Student: What is the starting design, and how does it sit on its target?

The target, a Clostridium bacteriocin: MKKITTLVLSVALFSGIFCQSAFATSASRSTSACNGKLTSDVWIQSMSDHDGTGEFQVAAKYSGTKPRYANWIKTQWEFYSVGVGAGITWSGITANVSGSGHSTGSYWKNTNSRSASFRGRVSGNGLCLYVGCTNTATMFAWGKPYSTLAKV

The starting binder: NRRRERLARRFRWKGNEIVARKAAERGESPEDFYERIMRAAIRELLRVAISSDDREARRRLARYARRLLREEGLEGDRELLRLLRRYERQ

Here is the predicted structure of the unmutated complex.
């Protein structure tokens, strides 16, 4: 059996941090909603080498015209991390909202609107190999809810 | 690249500290804790590679998971290989 002197914590493990720092991630996913679409958007900037910090943006967007506005529309994000002892810290850029933990997130909700969005910064803590996010777009219009989820 | 080498040394030192601390908190040997957590990490990398909506991220994470499987000596783990094959069928 191979002894796990992997306490050198292989160059490959370390390379995972640089993998996230080498590229941004993004996704967009839509579902039918009324006579248009509800779209979930999620984007995480490439994270910096040292602190693993990047900007993120999430959004829920409604494109229909019947009705013209959703009664409410919400973008709800949940960060997750992969790693050893890994954690996440995030905060809004303008909004005074933040969170921390191995899985953490929040939401932003608008009434009588076509969209909801949020911009912030996210950092990986501990031995973090990857920071991802699921963003769930939800809206309520003409007595019916709609939802779609995008994941990076 | 001496900047990457400096960062690698700092990262490995911090990682060893985290593993030792977490293992002690659970009453486990560092080796057993590390192996268990590394299996979990590779599993989750592969789950992201299967489920992410970002095609480039999927490809990069799968490549990284394969590298970790080799370097950590986990190529015999049937569950991890099953996930890798599931990724490959997509």

Tutor: It is a 90-residue minibinder. Helix 1 lies against hydrophobic target residues such as Leu9 and Phe14, helix 2 crosses the target's Tyr80, Val82 and Val84, and helix 3 meets its Phe23 and Tyr130. The loop between helices 2 and 3 reaches the target's Ser26, Arg29 and Lys151. All structures and binding changes here are computed, not measured.

Student: Is R12F/L61F/Y64F harmful or helpful?

Tutor: Very harmful, the predictions say. The binder's Arg12 starts against target Leu9, Leu61 against Tyr130, and Tyr64 hydrogen-bonds to the backbone of Leu13 and Gly16. Phenylalanine cannot make those bonds, but the design has no reliable pose, and no single mutation can be blamed.

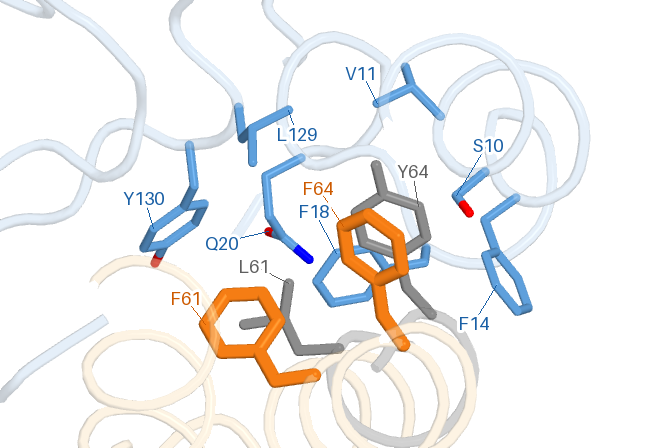
Y64F and L61F near target Phe14, Leu129 and Tyr130, with old side chains gray, new ones orange and target residues blue. Dashes in these pictures mark polar contacts in a single prediction; the text counts only contacts that most of the models share.

Student: Is V19M a neutral change for binding?

Tutor: No, it is predicted to be highly detrimental. The binder's Val19, in helix 1, has no lasting target contact, yet methionine leaves the complex poorly defined. The contacts don't explain why.

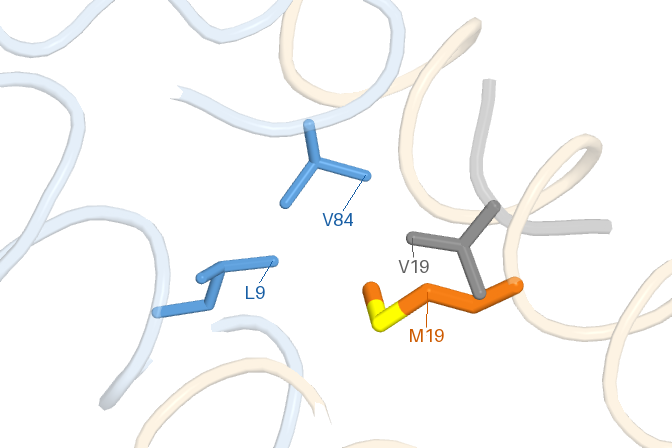
V19M with target Leu9 and Val84.

Student: Does A41M/R60S/Y64V make a better or a worse binder?

Tutor: A worse one, as modelled. In binder helix 2, Met41 reaches target Phe14, Gly83, Val84 and Leu129, where alanine made little contact. In helix 3, Ser60 still meets target Phe23, while Val64 moves to Ile17 and Gln20 without tyrosine's hydrogen bonds. The added packing seems not to repay the other changes.

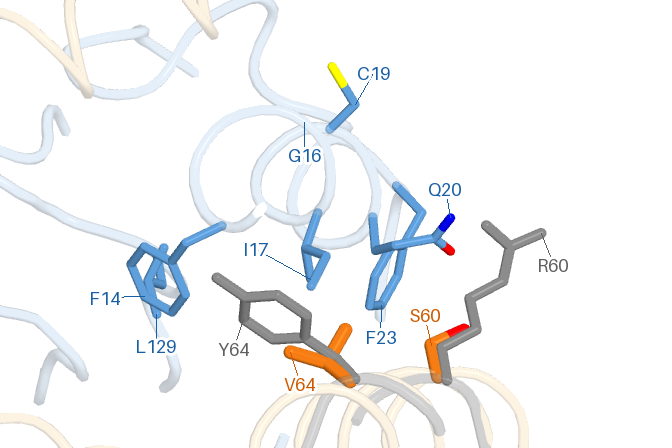
Y64V and R60S near target Ile17, Gln20 and Phe23.

Student: Does F11W/R58K/Y64L harm or help?

Tutor: It helps predicted binding, and this design becomes the parent sequence. The binder's Trp11 keeps phenylalanine's contact with target Leu127 but loses Phe14 and Ile17. Position 58 stays off the interface, and Leu64 only grazes target Ala12. The contacts don't explain the gain, though Tyr64's hydrogen bonds are evidently dispensable in this combination.

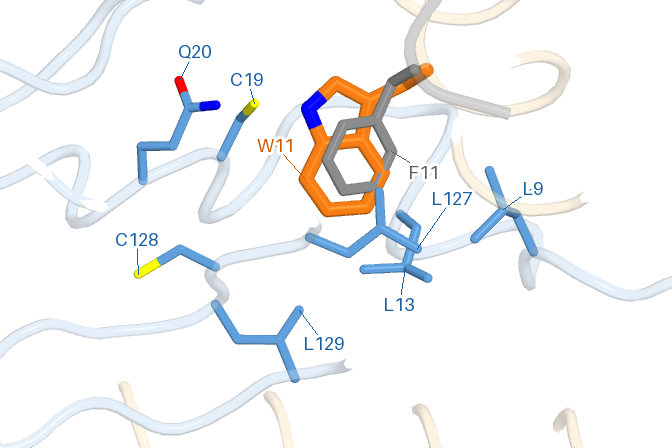
F11W near target Leu13, Leu127 and Leu129.

Student: Is L45I neutral?

Tutor: No, it weakens predicted binding. Leu45, in binder helix 2, rests on target Val82, whereas isoleucine only brushes Val82 and Leu129. The two are equally large, so branching nearer the backbone probably spoils the fit.

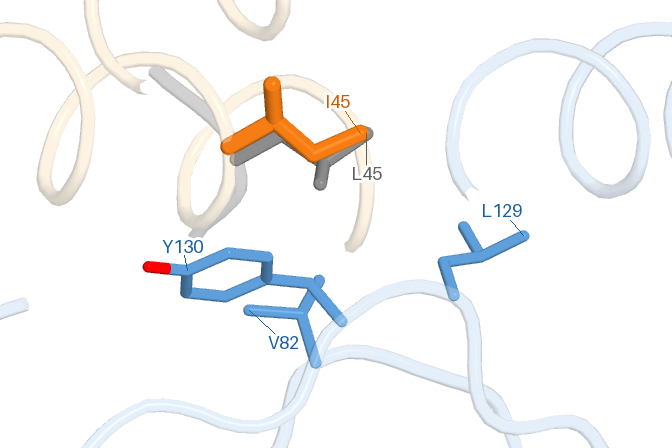
L45I with target Val82, Leu129 and Tyr130.

Student: Is the binder better or worse with R60M?

Tutor: Much worse, by prediction. The binder's Arg60 lies against target Phe23, while methionine meets Ser21 instead. Arginine's flat, charged tip may suit the aromatic ring, which would also fit the earlier decline with serine here.

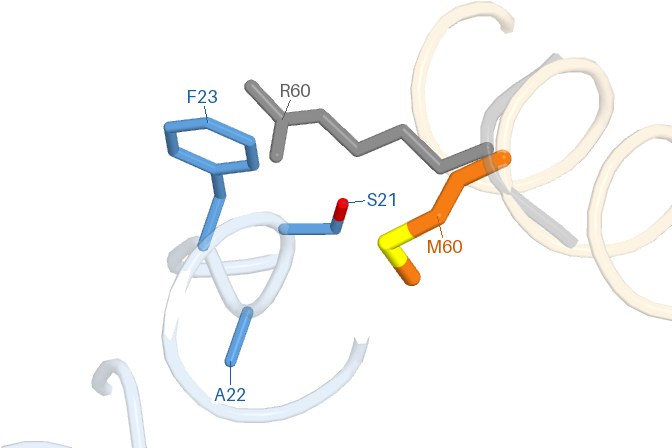
R60M with target Ser21, Ala22 and Phe23.

Student: Is R4H/L7N/A41F harmful or helpful?

Tutor: Very harmful, it appears from the model. Binder positions 4 and 7 stay clear of the target. Phe41 presses on target Gly83 and Leu129, the binder shifts, and its contacts with Val84, Gly126 and Leu127 suffer. Bulk at 41 may push the partners apart, though neither phenylalanine nor methionine appears there alone.

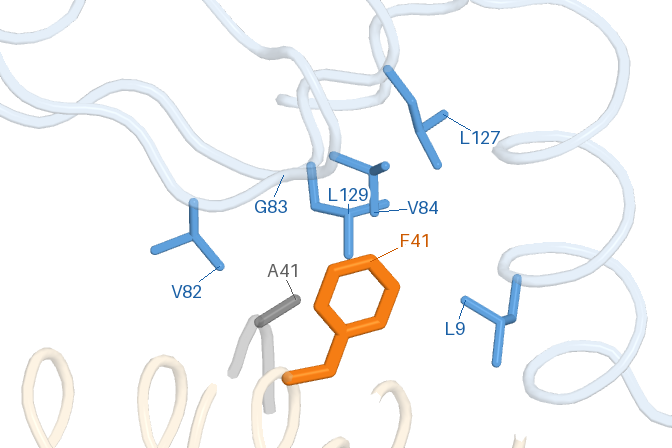
A41F near target Gly83, Val84 and Leu129.

Student: Is R67L neutral for binding?

Tutor: Yes, it is expected to be, so the parent sequence stays. In binder helix 3, Arg67 touches target Ala12, and leucine touches Phe14 instead. One nonpolar contact seems to substitute for another, with no need for the charge.

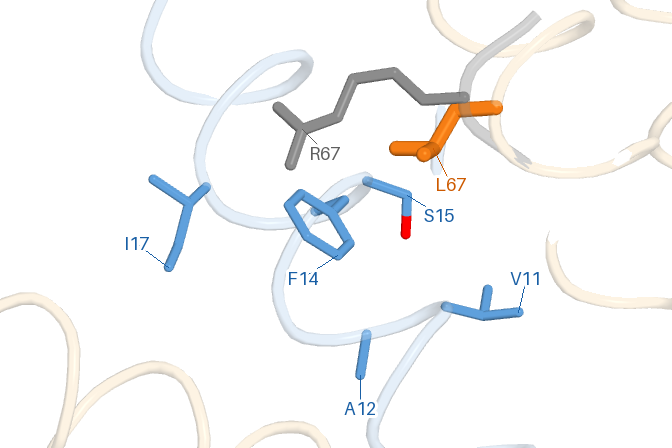
R67L near target Ala12, Phe14 and Ile17.

Student: Does R4S/L7V/Y34F give a better or a worse binder?

Tutor: Neither; predicted binding stays comparable. The binder's Ser4 remains off the target, and Val7 just grazes target Cys19. In the parent sequence, Tyr34 of helix 2 hydrogen-bonds to the backbone of target Val8; Phe34 gives that up and lies against target Leu7. The hydroxyl looks optional here.

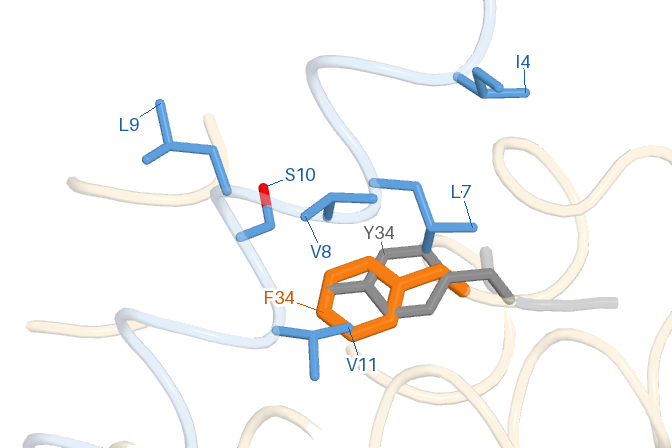
Y34F near target Leu7, Val8 and Leu9.

Student: Does R12M/D32E/D54P harm or help?

Tutor: It does great harm in the prediction, leaving no trustworthy pose. In the parent sequence, Arg12 meets target Phe14, Asp32 has no steady partner, and the loop's Asp54 hydrogen-bonds to the backbone of target Ser26. Proline restricts the backbone and lacks an amide hydrogen, so it may upset the loop, but the other mutations could contribute.

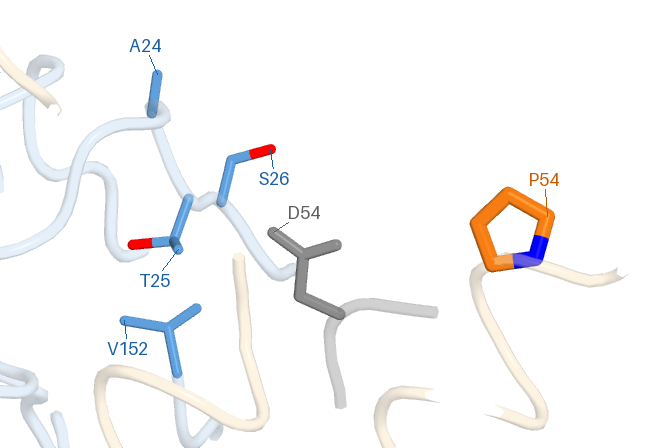
D54P laid onto the parent sequence's pose, near target Thr25 and Ser26.

Student: Is R12K a neutral change?

Tutor: Yes, neutral as computed, and it is not kept. Lysine in binder helix 1 meets target Phe14 just as arginine does. A long, positive side chain seems sufficient, while the uncharged replacements occur only alongside other mutations.

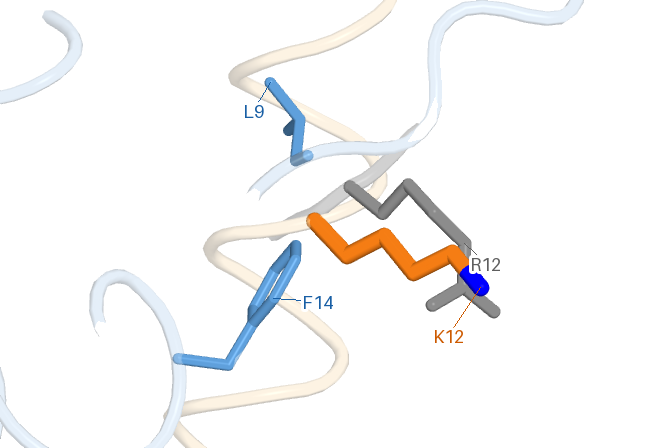
R12K with target Leu9 and Phe14.

Student: Is L7Q/K22L/D53K better or worse?

Tutor: Far worse in the model, which cannot place it with confidence. The binder's Leu7 is off the interface and Lys22 skims target Gly85, but Asp53 forms a salt bridge with target Arg29 and backbone hydrogen bonds with Lys151. Lysine would bring positive charge to a positive patch, making it the likeliest cause.

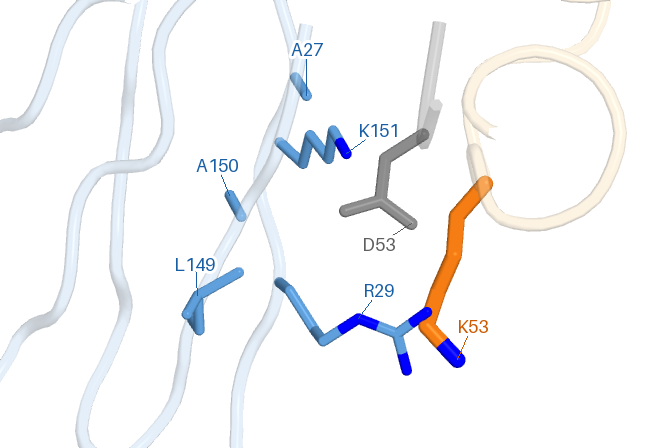
D53K laid onto the parent sequence's pose, near target Arg29 and Lys151.

Student: Is K22F/D53Q/L64M harmful or helpful?

Tutor: Severely harmful to predicted binding, and the pose moves. The binder's Phe22 has no steady contact, and Met64 trades a light touch on target Ala12 for one on Leu129. Gln53 keeps the backbone bonds to target Lys151 and still touches Arg29, but the salt bridge is gone. That suggests the charge matters, though the mutations come together.

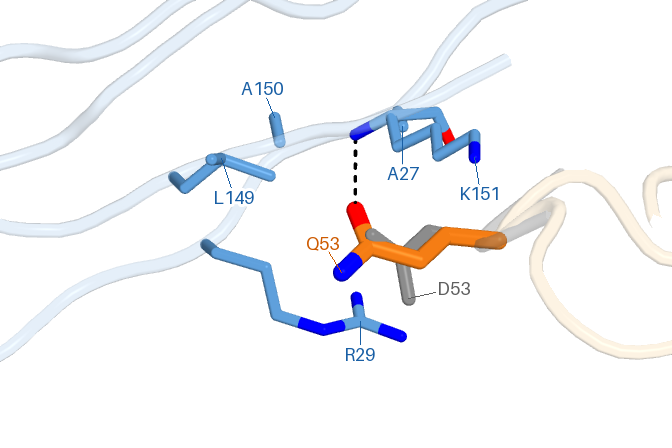
D53Q near target Arg29, Ala150 and Lys151.

Student: Is L7S neutral for binding?

Tutor: Yes, predicted binding hardly moves, and the parent sequence stands. Neither residue holds the target from this spot in binder helix 1. That tolerance hints that the earlier losses involving position 7 come from the accompanying mutations.

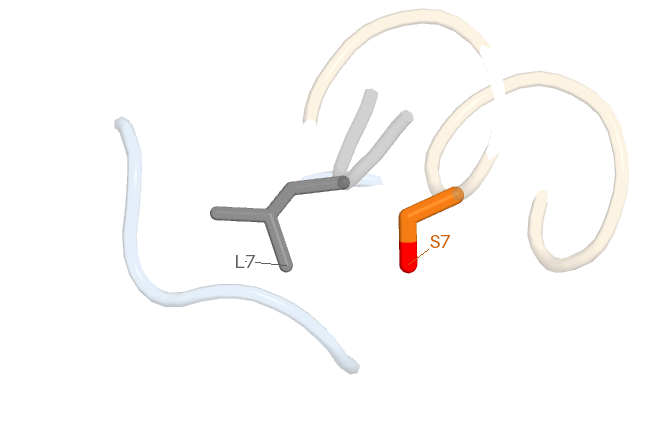
L7S, with the old binder laid onto the new pose and no target residue close enough to draw.

Student: Does D53I make a better or a worse binder?

Tutor: A much worse one, computationally, with no dependable pose. Isoleucine cannot pair with target Arg29 as the binder's aspartate does. This mutation stands alone, and together with lysine and glutamine it points to a need for negative charge at this loop position.

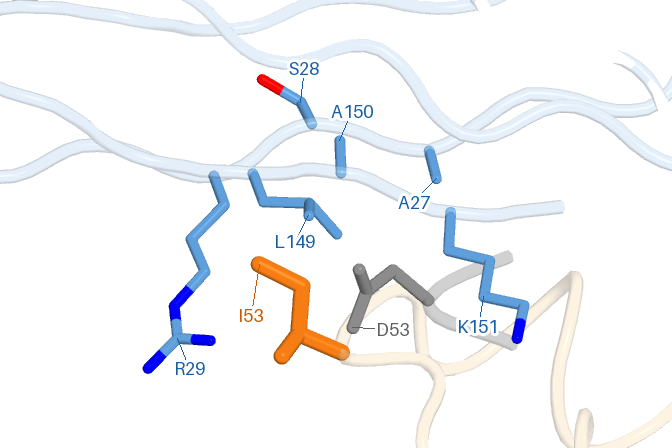
D53I near target Arg29, Leu149 and Lys151.

Student: Does R3N/S51G/A57F harm or help?

Tutor: It harms predicted binding greatly, and the placement becomes uncertain. The binder's Arg3 is off the interface, Ser51 hydrogen-bonds to target Lys151, and Ala57 sits lightly against target Phe23, Thr25 and Tyr130. Glycine removes the hydroxyl and phenylalanine may crowd a small space; either could be responsible.

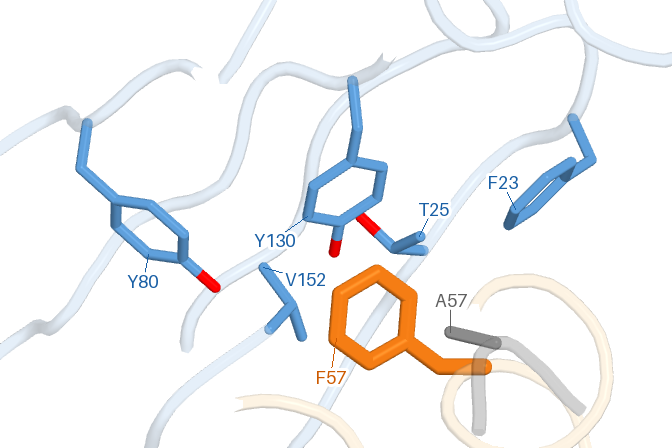
A57F laid onto the parent sequence's pose, near target Phe23, Thr25 and Tyr130.

Student: Is D54E a neutral change?

Tutor: No, it is expected to be very detrimental. The binder's Glu54 keeps the charge, the contact with target Thr25 and the hydrogen bond to Ser26's backbone, but leans on Val152 instead of Ser26. Perhaps the loop needs aspartate's shorter reach, though so small a rearrangement hardly explains the size of the loss.

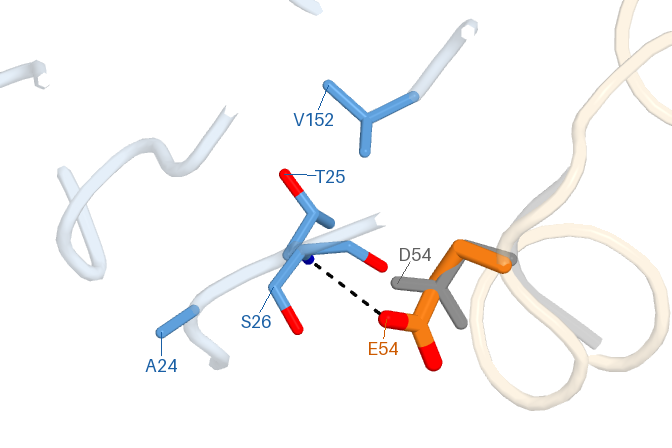
D54E with target Thr25, Ser26 and Val152.

Student: Is the binder better or worse with I37G?

Tutor: Better, as modelled, and this becomes the parent sequence. Ile37, in binder helix 2, rests on target Val84, while glycine only skims Gly83 and Val84. However, the binder's Met38 now packs against Val84 and its Ala41 against Gly83. Glycine usually destabilizes helices, but removing the side chain may let this one settle closer to the target strand.

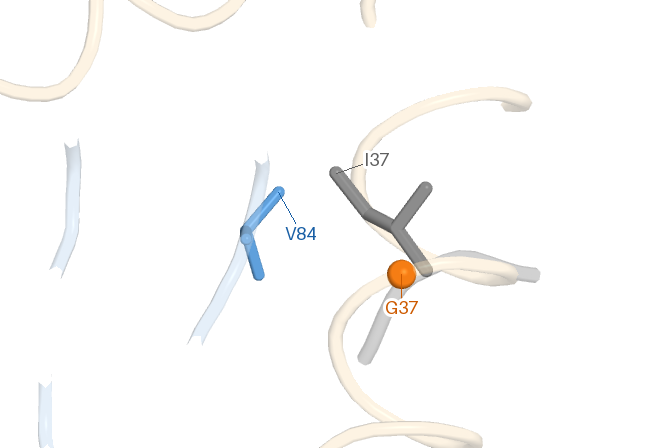
I37G with target Val84.

Student: Which design is best overall?

Tutor: That one, carrying F11W/I37G/R58K/Y64L. It is predicted to bind far better than the start, with a confidently modelled interface.

Its sequence: NRRRERLARRWRWKGNEIVARKAAERGESPEDFYERGMRAAIRELLRVAISSDDREAKRRLARLARRLLREEGLEGDRELLRLLRRYERQ

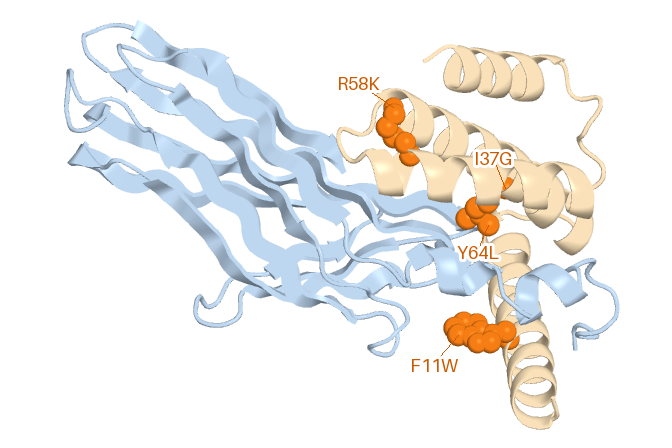
The final complex, with the target pale blue, the binder pale orange and side chains that differ from the start as orange spheres.

Student: So what does this target want from a binder?

Tutor: The predictions favor short polar side chains in and beside the binder's loop: Asp53 to pair with target Arg29 and bond to Lys151, Asp54 against Thr25 and Ser26, and probably Ser51 beside Lys151.

Along binder helix 2, they favor close nonpolar packing, with Leu45 on target Val82, Val48 on Tyr80 and Tyr130, and Met38 on Val84. Small residues, Gly37 and probably Ala41, appear to make room for that. In helix 3, they favor Arg60 against target Phe23, while Leu61 covers Tyr130. Trp11, Lys58 and Leu64 are supported only as a group. Binder positions 7, 34 and 67 tolerate some change, and position 12 accepts arginine or lysine against target Phe14.

The predictions argue against removing the negative charge at binder position 53, lengthening Asp54, putting isoleucine at 45, and putting methionine at 19 or 60. Less firmly, they also disfavor bulky side chains at 41 and 57.